Scientist: The starting design is an antibody Fv against a Paenibacillus gamma-glutamylcyclotransferase family protein.

Target: MRNEKTHLLFVYGTLRLGESNHGLLEGSRCAVPEACIEGTLVDTGYGYPAVRQGTGRVYGEIYEIDEETLRRIDALEDYYGPGDPRNLYERVQTTAGTDRGDIPVLAYVSDRFAGASPIPSGDWRQYRKAKTS

Starting design: VH: EVQLQQSGAELVKPGASVKLSCTASGFSLTSSYIHWVKQRPEQGLEWIGRIDTLNGKTKYDPKFQGKATITADTSSNSAYLQLSSLTSEDTAVYYCSRREFFSQNDYWGQGTLVTVSA VL: DIQMTQSPSSLSASLGGKVTITCKASQDILDALAWYQHKPGKGPRLLIHYASTSAPGIPSRFSGSGSGRDYSFSISNLEPEDIATYYCLQSLDGYTFGGGTKLEIK

A model of the two together, with the target as the first chain:
């Protein structure tokens, strides 16, 4: 029954449930509502976060998505292919930690925001709500 | 350099308990998943369980429920495996391990031999 | 619990040859599958993760493939240093190692 390509996407920013771009995941199943990846979460200063390499913990959610949804999210993230110099975010394969195990996921990460302020909690939704209070 | 250094070999009697250590150097155990793996002589690898050092939550293979207790102490940068009610079936080499998710590097301790002998 | 069935339990092959090892999971493990090399007196060495992605520094003659429940691992251009026991590992729900495959080179 599995003749279509399905991807697992880890989302940590504007694609999370209750965030501005979550509508792109409408119709996609939330496979894991609480997950984390390794990295340093930063506030880009433009109303969205990024993850760069680091040993911190970044919290988010895992969705099962099809190829059409993946292409739409690639466009949102300004991803044009592996290592393309135009990429704002790189789509990478990494591991998400969950209560049950270690799951391979796609994630959008970026080293382009080197001067951006770290978010120590690793939780964009918590951070964003604290800023608007 | 990232390393996991395990405590030395143990010779223990049946019915006793033993506590093995795994100390990290080159990184801090503040938000890591540390796994423990058993290998009996001439046998395959068996997963015992893991600990999330951030919050102390553990998950065990059902076979090791009640036998193994995994803990961590971030102040000593160490994880521990305690084995209780030892029998000859507990004679094995025990490994600790951590995988870096972003770099995909995988780190294993050198192993600790536990010998249970009357 | 997720069970992993690894075949064969042992292999014998010639230098420069190719071998293939398989693992079958009791359920779909969503590519949460790794391959390890283990030599006596050393800790296991990660070769392949996510079913098909090489770990850092691993030669391309080690390769993995498969999806769902069915996974394969191959070593091409066999070298004397490849004498070892090889294990698959699922990580979707806890860890489960396969039973292992002892590789000998004649």
């Amino acid at each position: 029954m599995r003749n279509e390509k399905t991807h697992l996407l880890f989302v940590y920013g504007t694609l999370r449930l209750g965030e501005s771009n979550h509508g792109l995941l409408e119709g996609s199943r939330c496979a894991v509502p609480e997950a984390c990846i390794e990295g340093t979460l930063v506030d880009t200063g433009y109303g969205y976060p990024a993850v760069r390499q680091g040993t911190g913990r970044v919290y988010g959610e895992i969705y099962e998505i099809d190829e059409e949804t993946l292409r739409r999210i690639d466009a949102l993230e300004d991803y044009y292919g592996p290592g393309d110099p135009r990429n704002l975010y790189e789509r990478v394969q990494t591991t998400a930690g969950t209560d049950r195990g270690d799951i391979p996921v796609l994630a959008y990460v970026s080293d382009r925001f080197a001067g951006a302020s770290p978010i120590p909690s690793g939780d964009w939704r918590q951070y964003r709500k604290a800023k608007t209070s | 350099e990232v390393q996991l250094q395990q405590s030395g070999a143990e010779l223990v009697k049946p019915g006793a308990s033993v506590k093995l250590s795994c100390t990290a150097s080159g990184f801090s155990l503040t938000s890591s998943y540390i796994h423990w793996v058993k290998q009996r002589p001439e046998q395959g690898l068996e997963w015992i369980g893991r600990i999330d050092t951030l919050n102390g939550k553990t998950k065990y293979d059902p076979k090791f429920q009640g036998k193994a207790t995994i803990t961590a102490d971030t102040s000593s940068n160490s994880a521990y495996l305690q084995l209780s009610s030892l029998t000859s079936e507990d004679t094995a080499v025990y490994y600790c391990s951590r995988r870096e998710f972003f770099s995909q590097n995988d780190y294993w301790g050198q192993g600790t031999l536990v010998t249970v002998s009357a | 619990d997720i069970q992993m069935t690894q075949s064969p339990s042992s292999l014998s092959a010639s230098l420069g040859g190719k071998v293939t090892i398989t693992c079958k999971a009791s359920q779909d493990i969503l590519d949460a599958l790794a391959w390890y090399q283990h030599k006596p007196g050393k800790g296991p060495r990660l070769l392949i993760h996510y079913a098909s992605t090489s770990a850092p520094g691993i030669p391309s003659r080690f390769s993995g493939s498969g999806s769902g429940r069915d996974y394969s691992f191959s070593i091409s251009n066999l070298e004397p240093e490849d004498i070892a026991t090889y294990y698959c590992l699922q990580s979707l729900d806890g860890y489960t190692f396969g039973g292992g495959t002892k590789l000998e080179i004649k």

How does it sit?

Colleague: Structures and outcomes here all come from computation, with no assay behind them. Numbering is sequential along each chain, and residues without VH or VL are the target's. VH forms salt bridges with E38, R57 and D102, while VL lies along R100 to P104 and reaches L8 and Q93.

Scientist: The first step combines VH Y33H and VL S91K. The tyrosine packs on G97, and the serine hydrogen-bonds to D102's backbone. Is binding lost?

Colleague: Yes, predicted binding declines sharply, and no reliable pose emerges. Lysine may be too long for a site so near the target's backbone, though histidine could also contribute. The starting design remains the parent sequence.

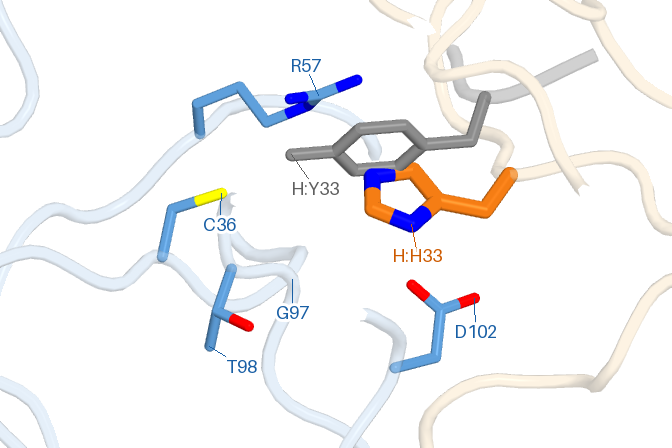
VH Y33H near G97 and D102, with the old side chain gray, the new one orange and target residues blue. Throughout, dashed lines are the polar contacts of just the one model drawn; the discussion ignores those that don't recur across predictions.

Scientist: Next are VH D52Y and F101L. The aspartate pairs with R57, and the phenylalanine lies against E38, T95, G97 and D102. Can this variant out-bind the parent sequence?

Colleague: No, it's predicted to fall far short, without a dependable pose. Giving up a charge pair and a broad ring together probably removes too much support.

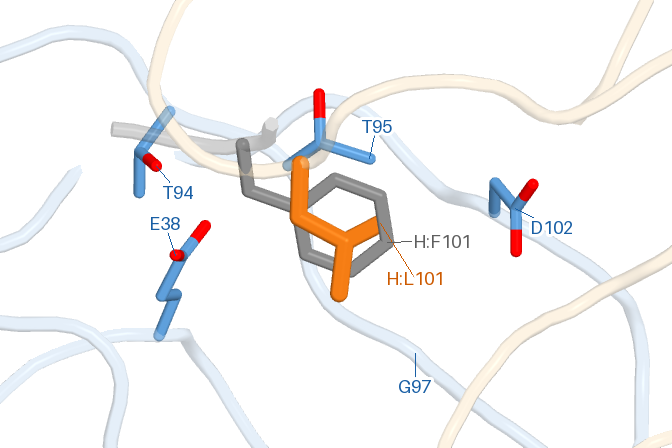
VH F101L beside E38, T95, G97 and D102.

Scientist: Take VH F101Y and F102W, in CDR-H3. VH F101 sits by E38 and T95, and VH F102 rests on Q53 and V109. How's binding affected?

Colleague: It isn't, really, in the prediction, so neither is kept. Tryptophan adds V51, R52 and a backbone hydrogen bond to E38, while tyrosine lets go of T94, G97 and D102. The effects may cancel.

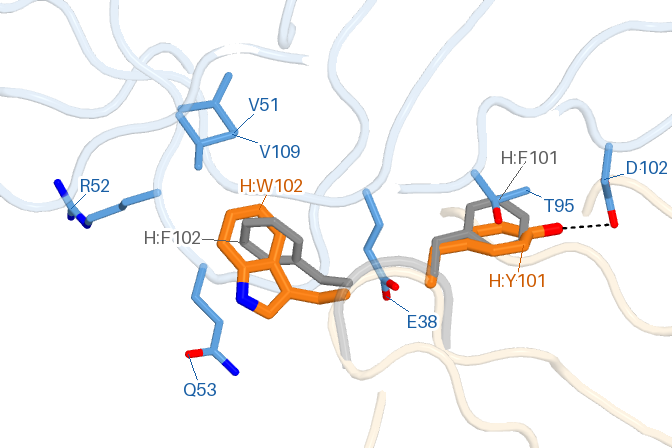
VH F101Y and F102W among E38, R52, Q53 and T95.

Scientist: In CDR-L3, VL S91T and L92F replace a serine bonded to D102's backbone and a leucine on I103. Is binding lost?

Colleague: No, a gain is predicted, and this becomes the parent sequence. Threonine keeps the hydrogen bonds and also packs on D102, phenylalanine covers I103, and VL Y95 meets G101. Snugger packing plausibly outweighs a lost bond from VL T53 to Q93.

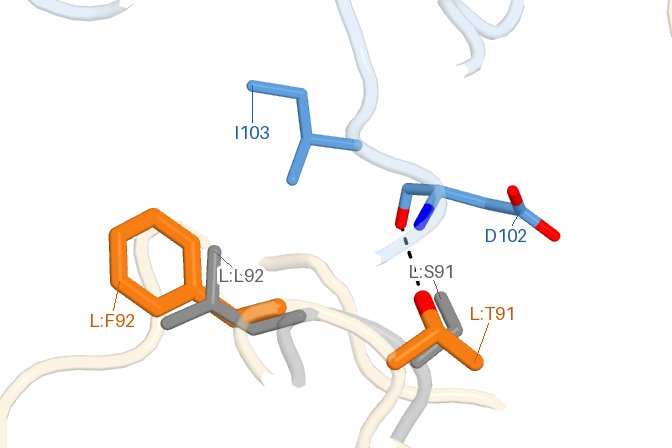
VL S91T and L92F beside D102 and I103.

Scientist: Now VH F102Q and VL T91I. The ring rests on Q53, and the threonine bonds to D102. Can this variant out-bind the parent sequence?

Colleague: No, it's computed to be much weaker. Glutamine bonds to the backbones of E38 and G54, but the salt bridge from VH R98 to E38 goes. Isoleucine lacks the hydroxyl that bonded to D102's backbone. The new polar contacts apparently can't cover those losses.

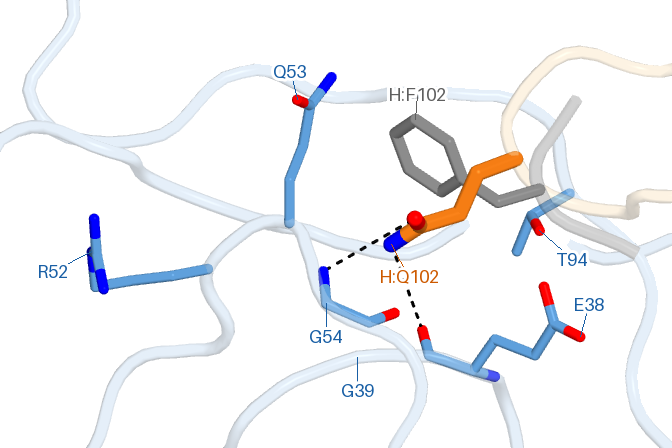
VH F102Q near E38, Q53 and G54.

Scientist: How's binding affected by VH L54F and VL T53E? The leucine packs on R57, and the threonine only grazes Q93.

Colleague: Negatively, by the prediction. Both positions keep their partners, but VH R50 loses its salt bridge to D102. The bulkier ring may shift CDR-H2, though the glutamate can't be excluded.

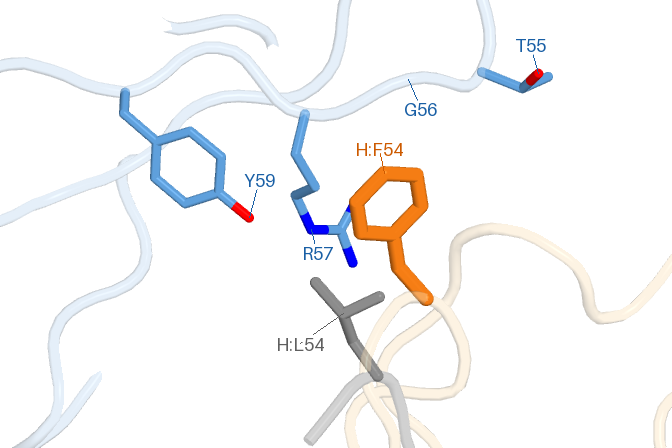
VH L54F near T55, R57 and Y59.

Scientist: Then come VH R50I, R98S and E100V. The arginines pair with D102 and E38 respectively, and the glutamate hardly reaches E38. Is binding lost?

Colleague: Yes, modelled binding drops steeply, with no trustworthy pose. Stripping both acidic target residues of their positive partners is the likeliest cause.

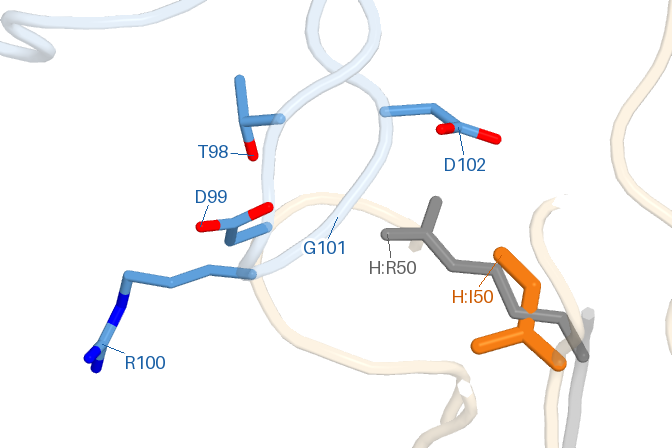
VH R50I laid onto the earlier design's pose, near T98 and D102.

Scientist: VL F92M and G94Q replace the ring on I103 and a glycine bonded backbone to backbone with R100. Can this variant out-bind the parent sequence?

Colleague: No, it falls short in the prediction. Both contacts persist, and methionine adds a backbone bond to G101, but VH Y33 leaves G97 and VH K59 moves from R100 to D99. A side chain in place of glycine may reshape the loop, or methionine may fit less well.

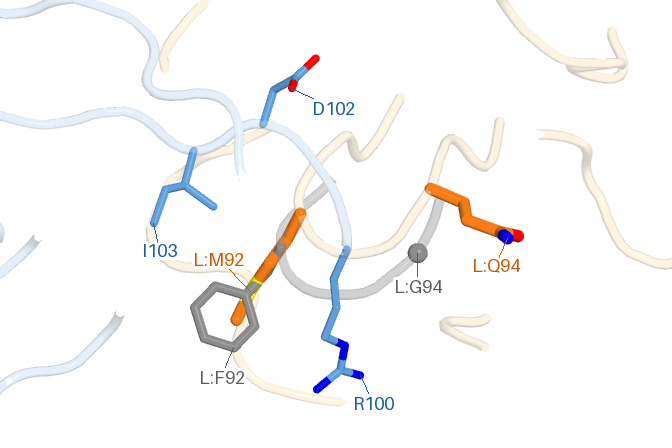
VL F92M and G94Q beside R100, D102 and I103.

Scientist: How's binding affected by VH L54V and F102W, where leucine touches R57 and phenylalanine touches Q53?

Colleague: Positively, as computed, and both enter the parent sequence. Valine still packs on R57, now joined by VH Y33. Tryptophan spreads over E38, G39, V51, R52, Q53 and V109, and its backbone bonds to E38. That coverage probably helps, but since it only tied alongside VH F101Y, valine may matter too.

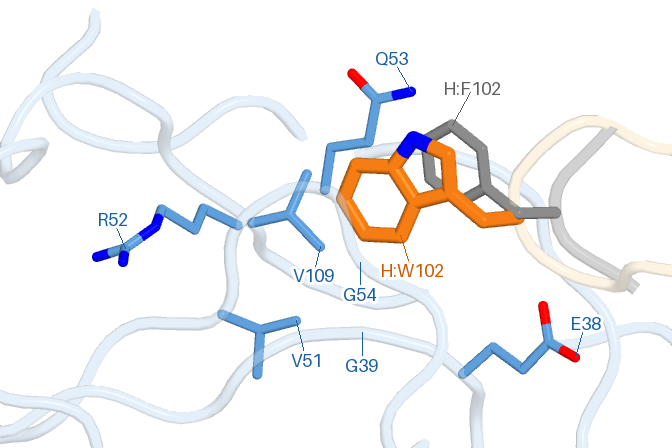
VH F102W among E38, G39, V51, R52, Q53 and V109.

Scientist: VH R99K and VL D31N alter residues that merely brush E38 and P104, respectively. Is binding lost?

Colleague: No, it's expected to be preserved, and the parent sequence stands. The new residues stay just as peripheral, which probably explains the tie.

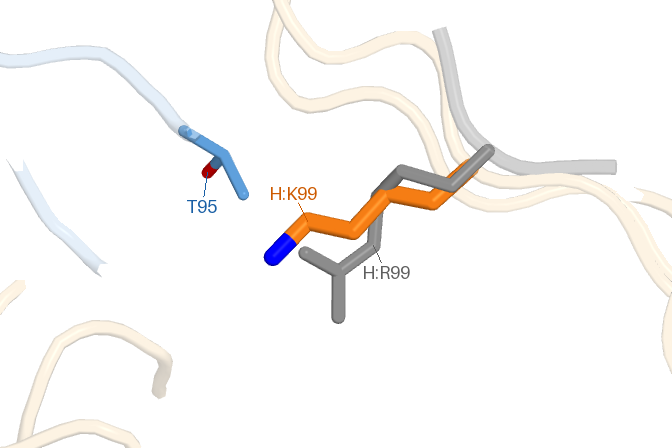
VH R99K near T95.

Scientist: Consider VH W102F with VL A32S and F92L. The tryptophan spans the patch around Q53, the alanine touches P104, and the phenylalanine covers I103. Can this variant out-bind the parent sequence?

Colleague: No, it's predicted to be weaker. VH F102 holds only Q53, VL S32 shifts to I103, and VL L92 stays on I103. This fits a preference for the larger aromatics, although serine confounds the comparison.

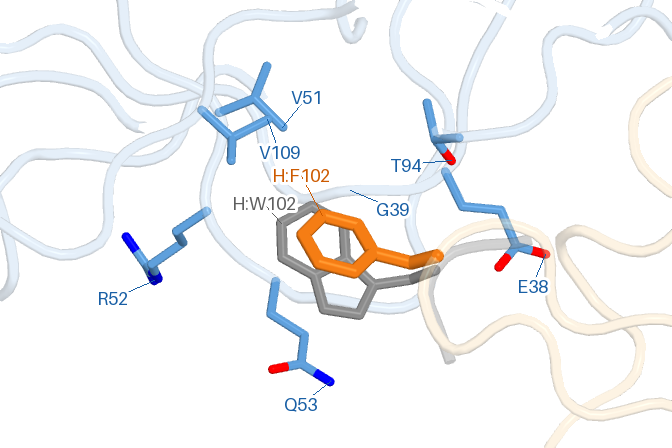
VH W102F near E38, R52, Q53 and V109.

Scientist: How's binding affected by VH S31Y and V54K? The serine skims T55 to R57, and the valine packs on R57.

Colleague: Negatively, in the model. Tyrosine gains packing on G56 and R57, but lysine scarcely reaches R57, and VH F101 stops packing on E38. A positive charge beside an arginine is plausibly unwelcome.

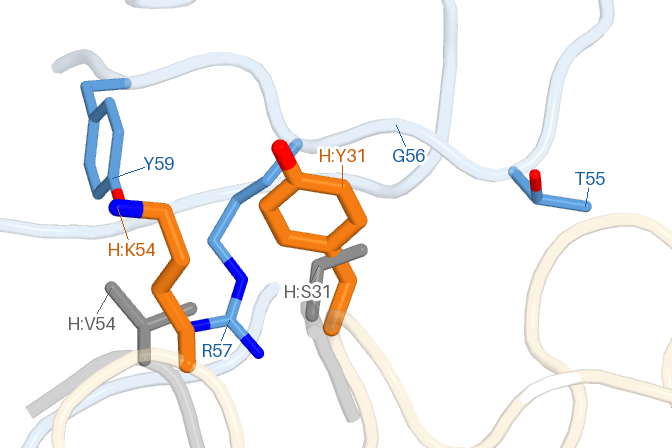
VH S31Y and V54K beside G56, R57 and Y59.

Scientist: Now VH R99K with VL L30F and A51G. The arginine brushes E38, the leucine grazes L8 and P104, and the alanine has no lasting contact. Is binding lost?

Colleague: No, predicted binding improves, and all three join the parent sequence. VL F30 packs on T6 and L8, while lysine and glycine add no contacts. The ring's greater reach is the likeliest explanation, though it isn't tested alone.

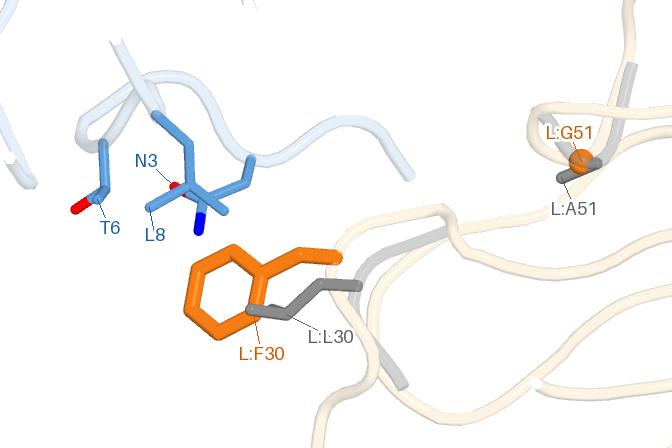
VL L30F and A51G, with N3, T6 and L8.

Scientist: Take VL D93L, G94L and Y95L. The aspartate lightly touches R100, the glycine bonds to its backbone, and the tyrosine packs on G101 and hydrogen-bonds to D102. Can this variant out-bind the parent sequence?

Colleague: No, it's expected to fall far short, and the pose becomes uncertain. Leucines seem ill suited to this charged loop, offering neither tyrosine's hydroxyl nor glycine's flexibility.

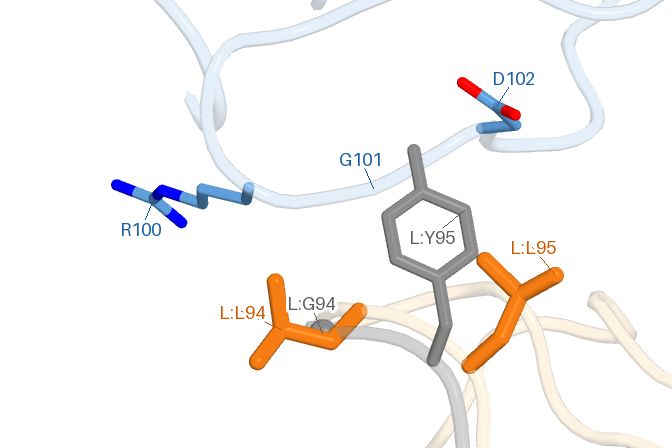
VL G94L and Y95L beside R100, G101 and D102.

Scientist: How's binding affected by VH R50K and VL D28N? The arginine bonds to T98's backbone and pairs with D102, while the aspartate has no regular partner.

Colleague: Hardly at all, by the prediction, so neither is kept. Lysine retains the T98 bond without the salt bridge, and asparagine stays unengaged. VL F30 gains E64 and VL F92 gains a backbone bond to R100, perhaps compensating.

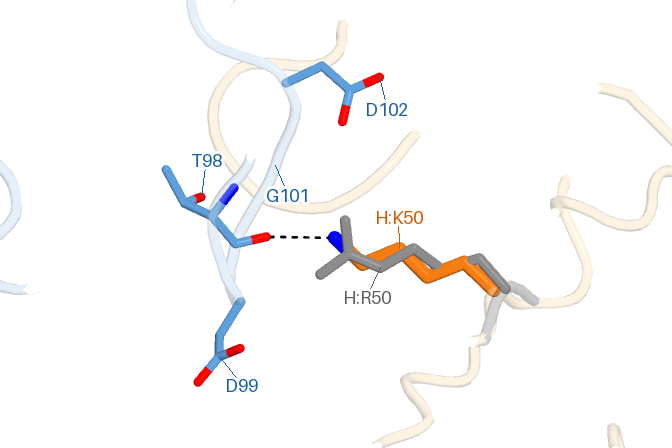
VH R50K near T98 and D102.

Scientist: VH D52M and F101M come with VL A32G. The aspartate pairs with R57, the ring packs on E38, T95 and D102, and the alanine touches P104. Is binding lost?

Colleague: Yes, computed binding declines greatly, leaving no convincing pose. As in the second step, the salt bridge and ring go together, so their separate costs are unknown.

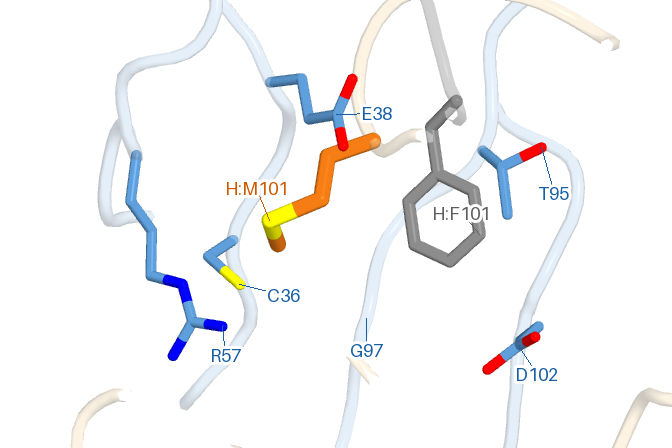
VH F101M laid onto the earlier design's pose, near E38, T95 and D102.

Scientist: Which design is best overall?

Colleague: The one carrying VH L54V, R99K and F102W with VL L30F, A51G, S91T and L92F. Its interface is modelled with confidence, and it's predicted to bind far better than the start.

Final design: VH: EVQLQQSGAELVKPGASVKLSCTASGFSLTSSYIHWVKQRPEQGLEWIGRIDTVNGKTKYDPKFQGKATITADTSSNSAYLQLSSLTSEDTAVYYCSRKEFWSQNDYWGQGTLVTVSA VL: DIQMTQSPSSLSASLGGKVTITCKASQDIFDALAWYQHKPGKGPRLLIHYGSTSAPGIPSRFSGSGSGRDYSFSISNLEPEDIATYYCLQTFDGYTFGGGTKLEIK

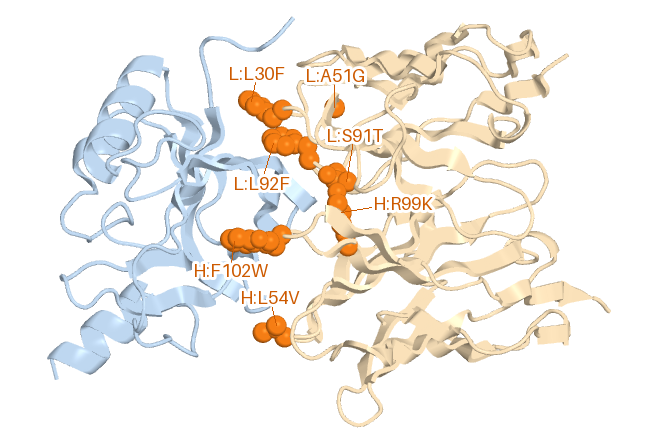
The whole final complex, target pale blue and binder pale orange, with side chains that differ from the start as orange spheres.

Scientist: So what does this target want from a binder?

Colleague: The predictions favor charged partners surrounded by aromatic packing, though the replacements always come in groups. Keep VH R98 opposite E38, VH D52 opposite R57, and arginine or lysine at VH 50, by T98 and D102. Rings suit VH 101 against T95, VH 102 around Q53, preferably as tryptophan, VL 30 on L8, and VL 92 on I103. The loop from R100 to D102 suits a small hydroxyl residue at VL 91, glycine at VL 94 and tyrosine at VL 95. Keep VH 54 compact and nonpolar. Avoid bulk or positive charge there, larger side chains at VL 91, and trading the charged partners or interface rings for aliphatic residues.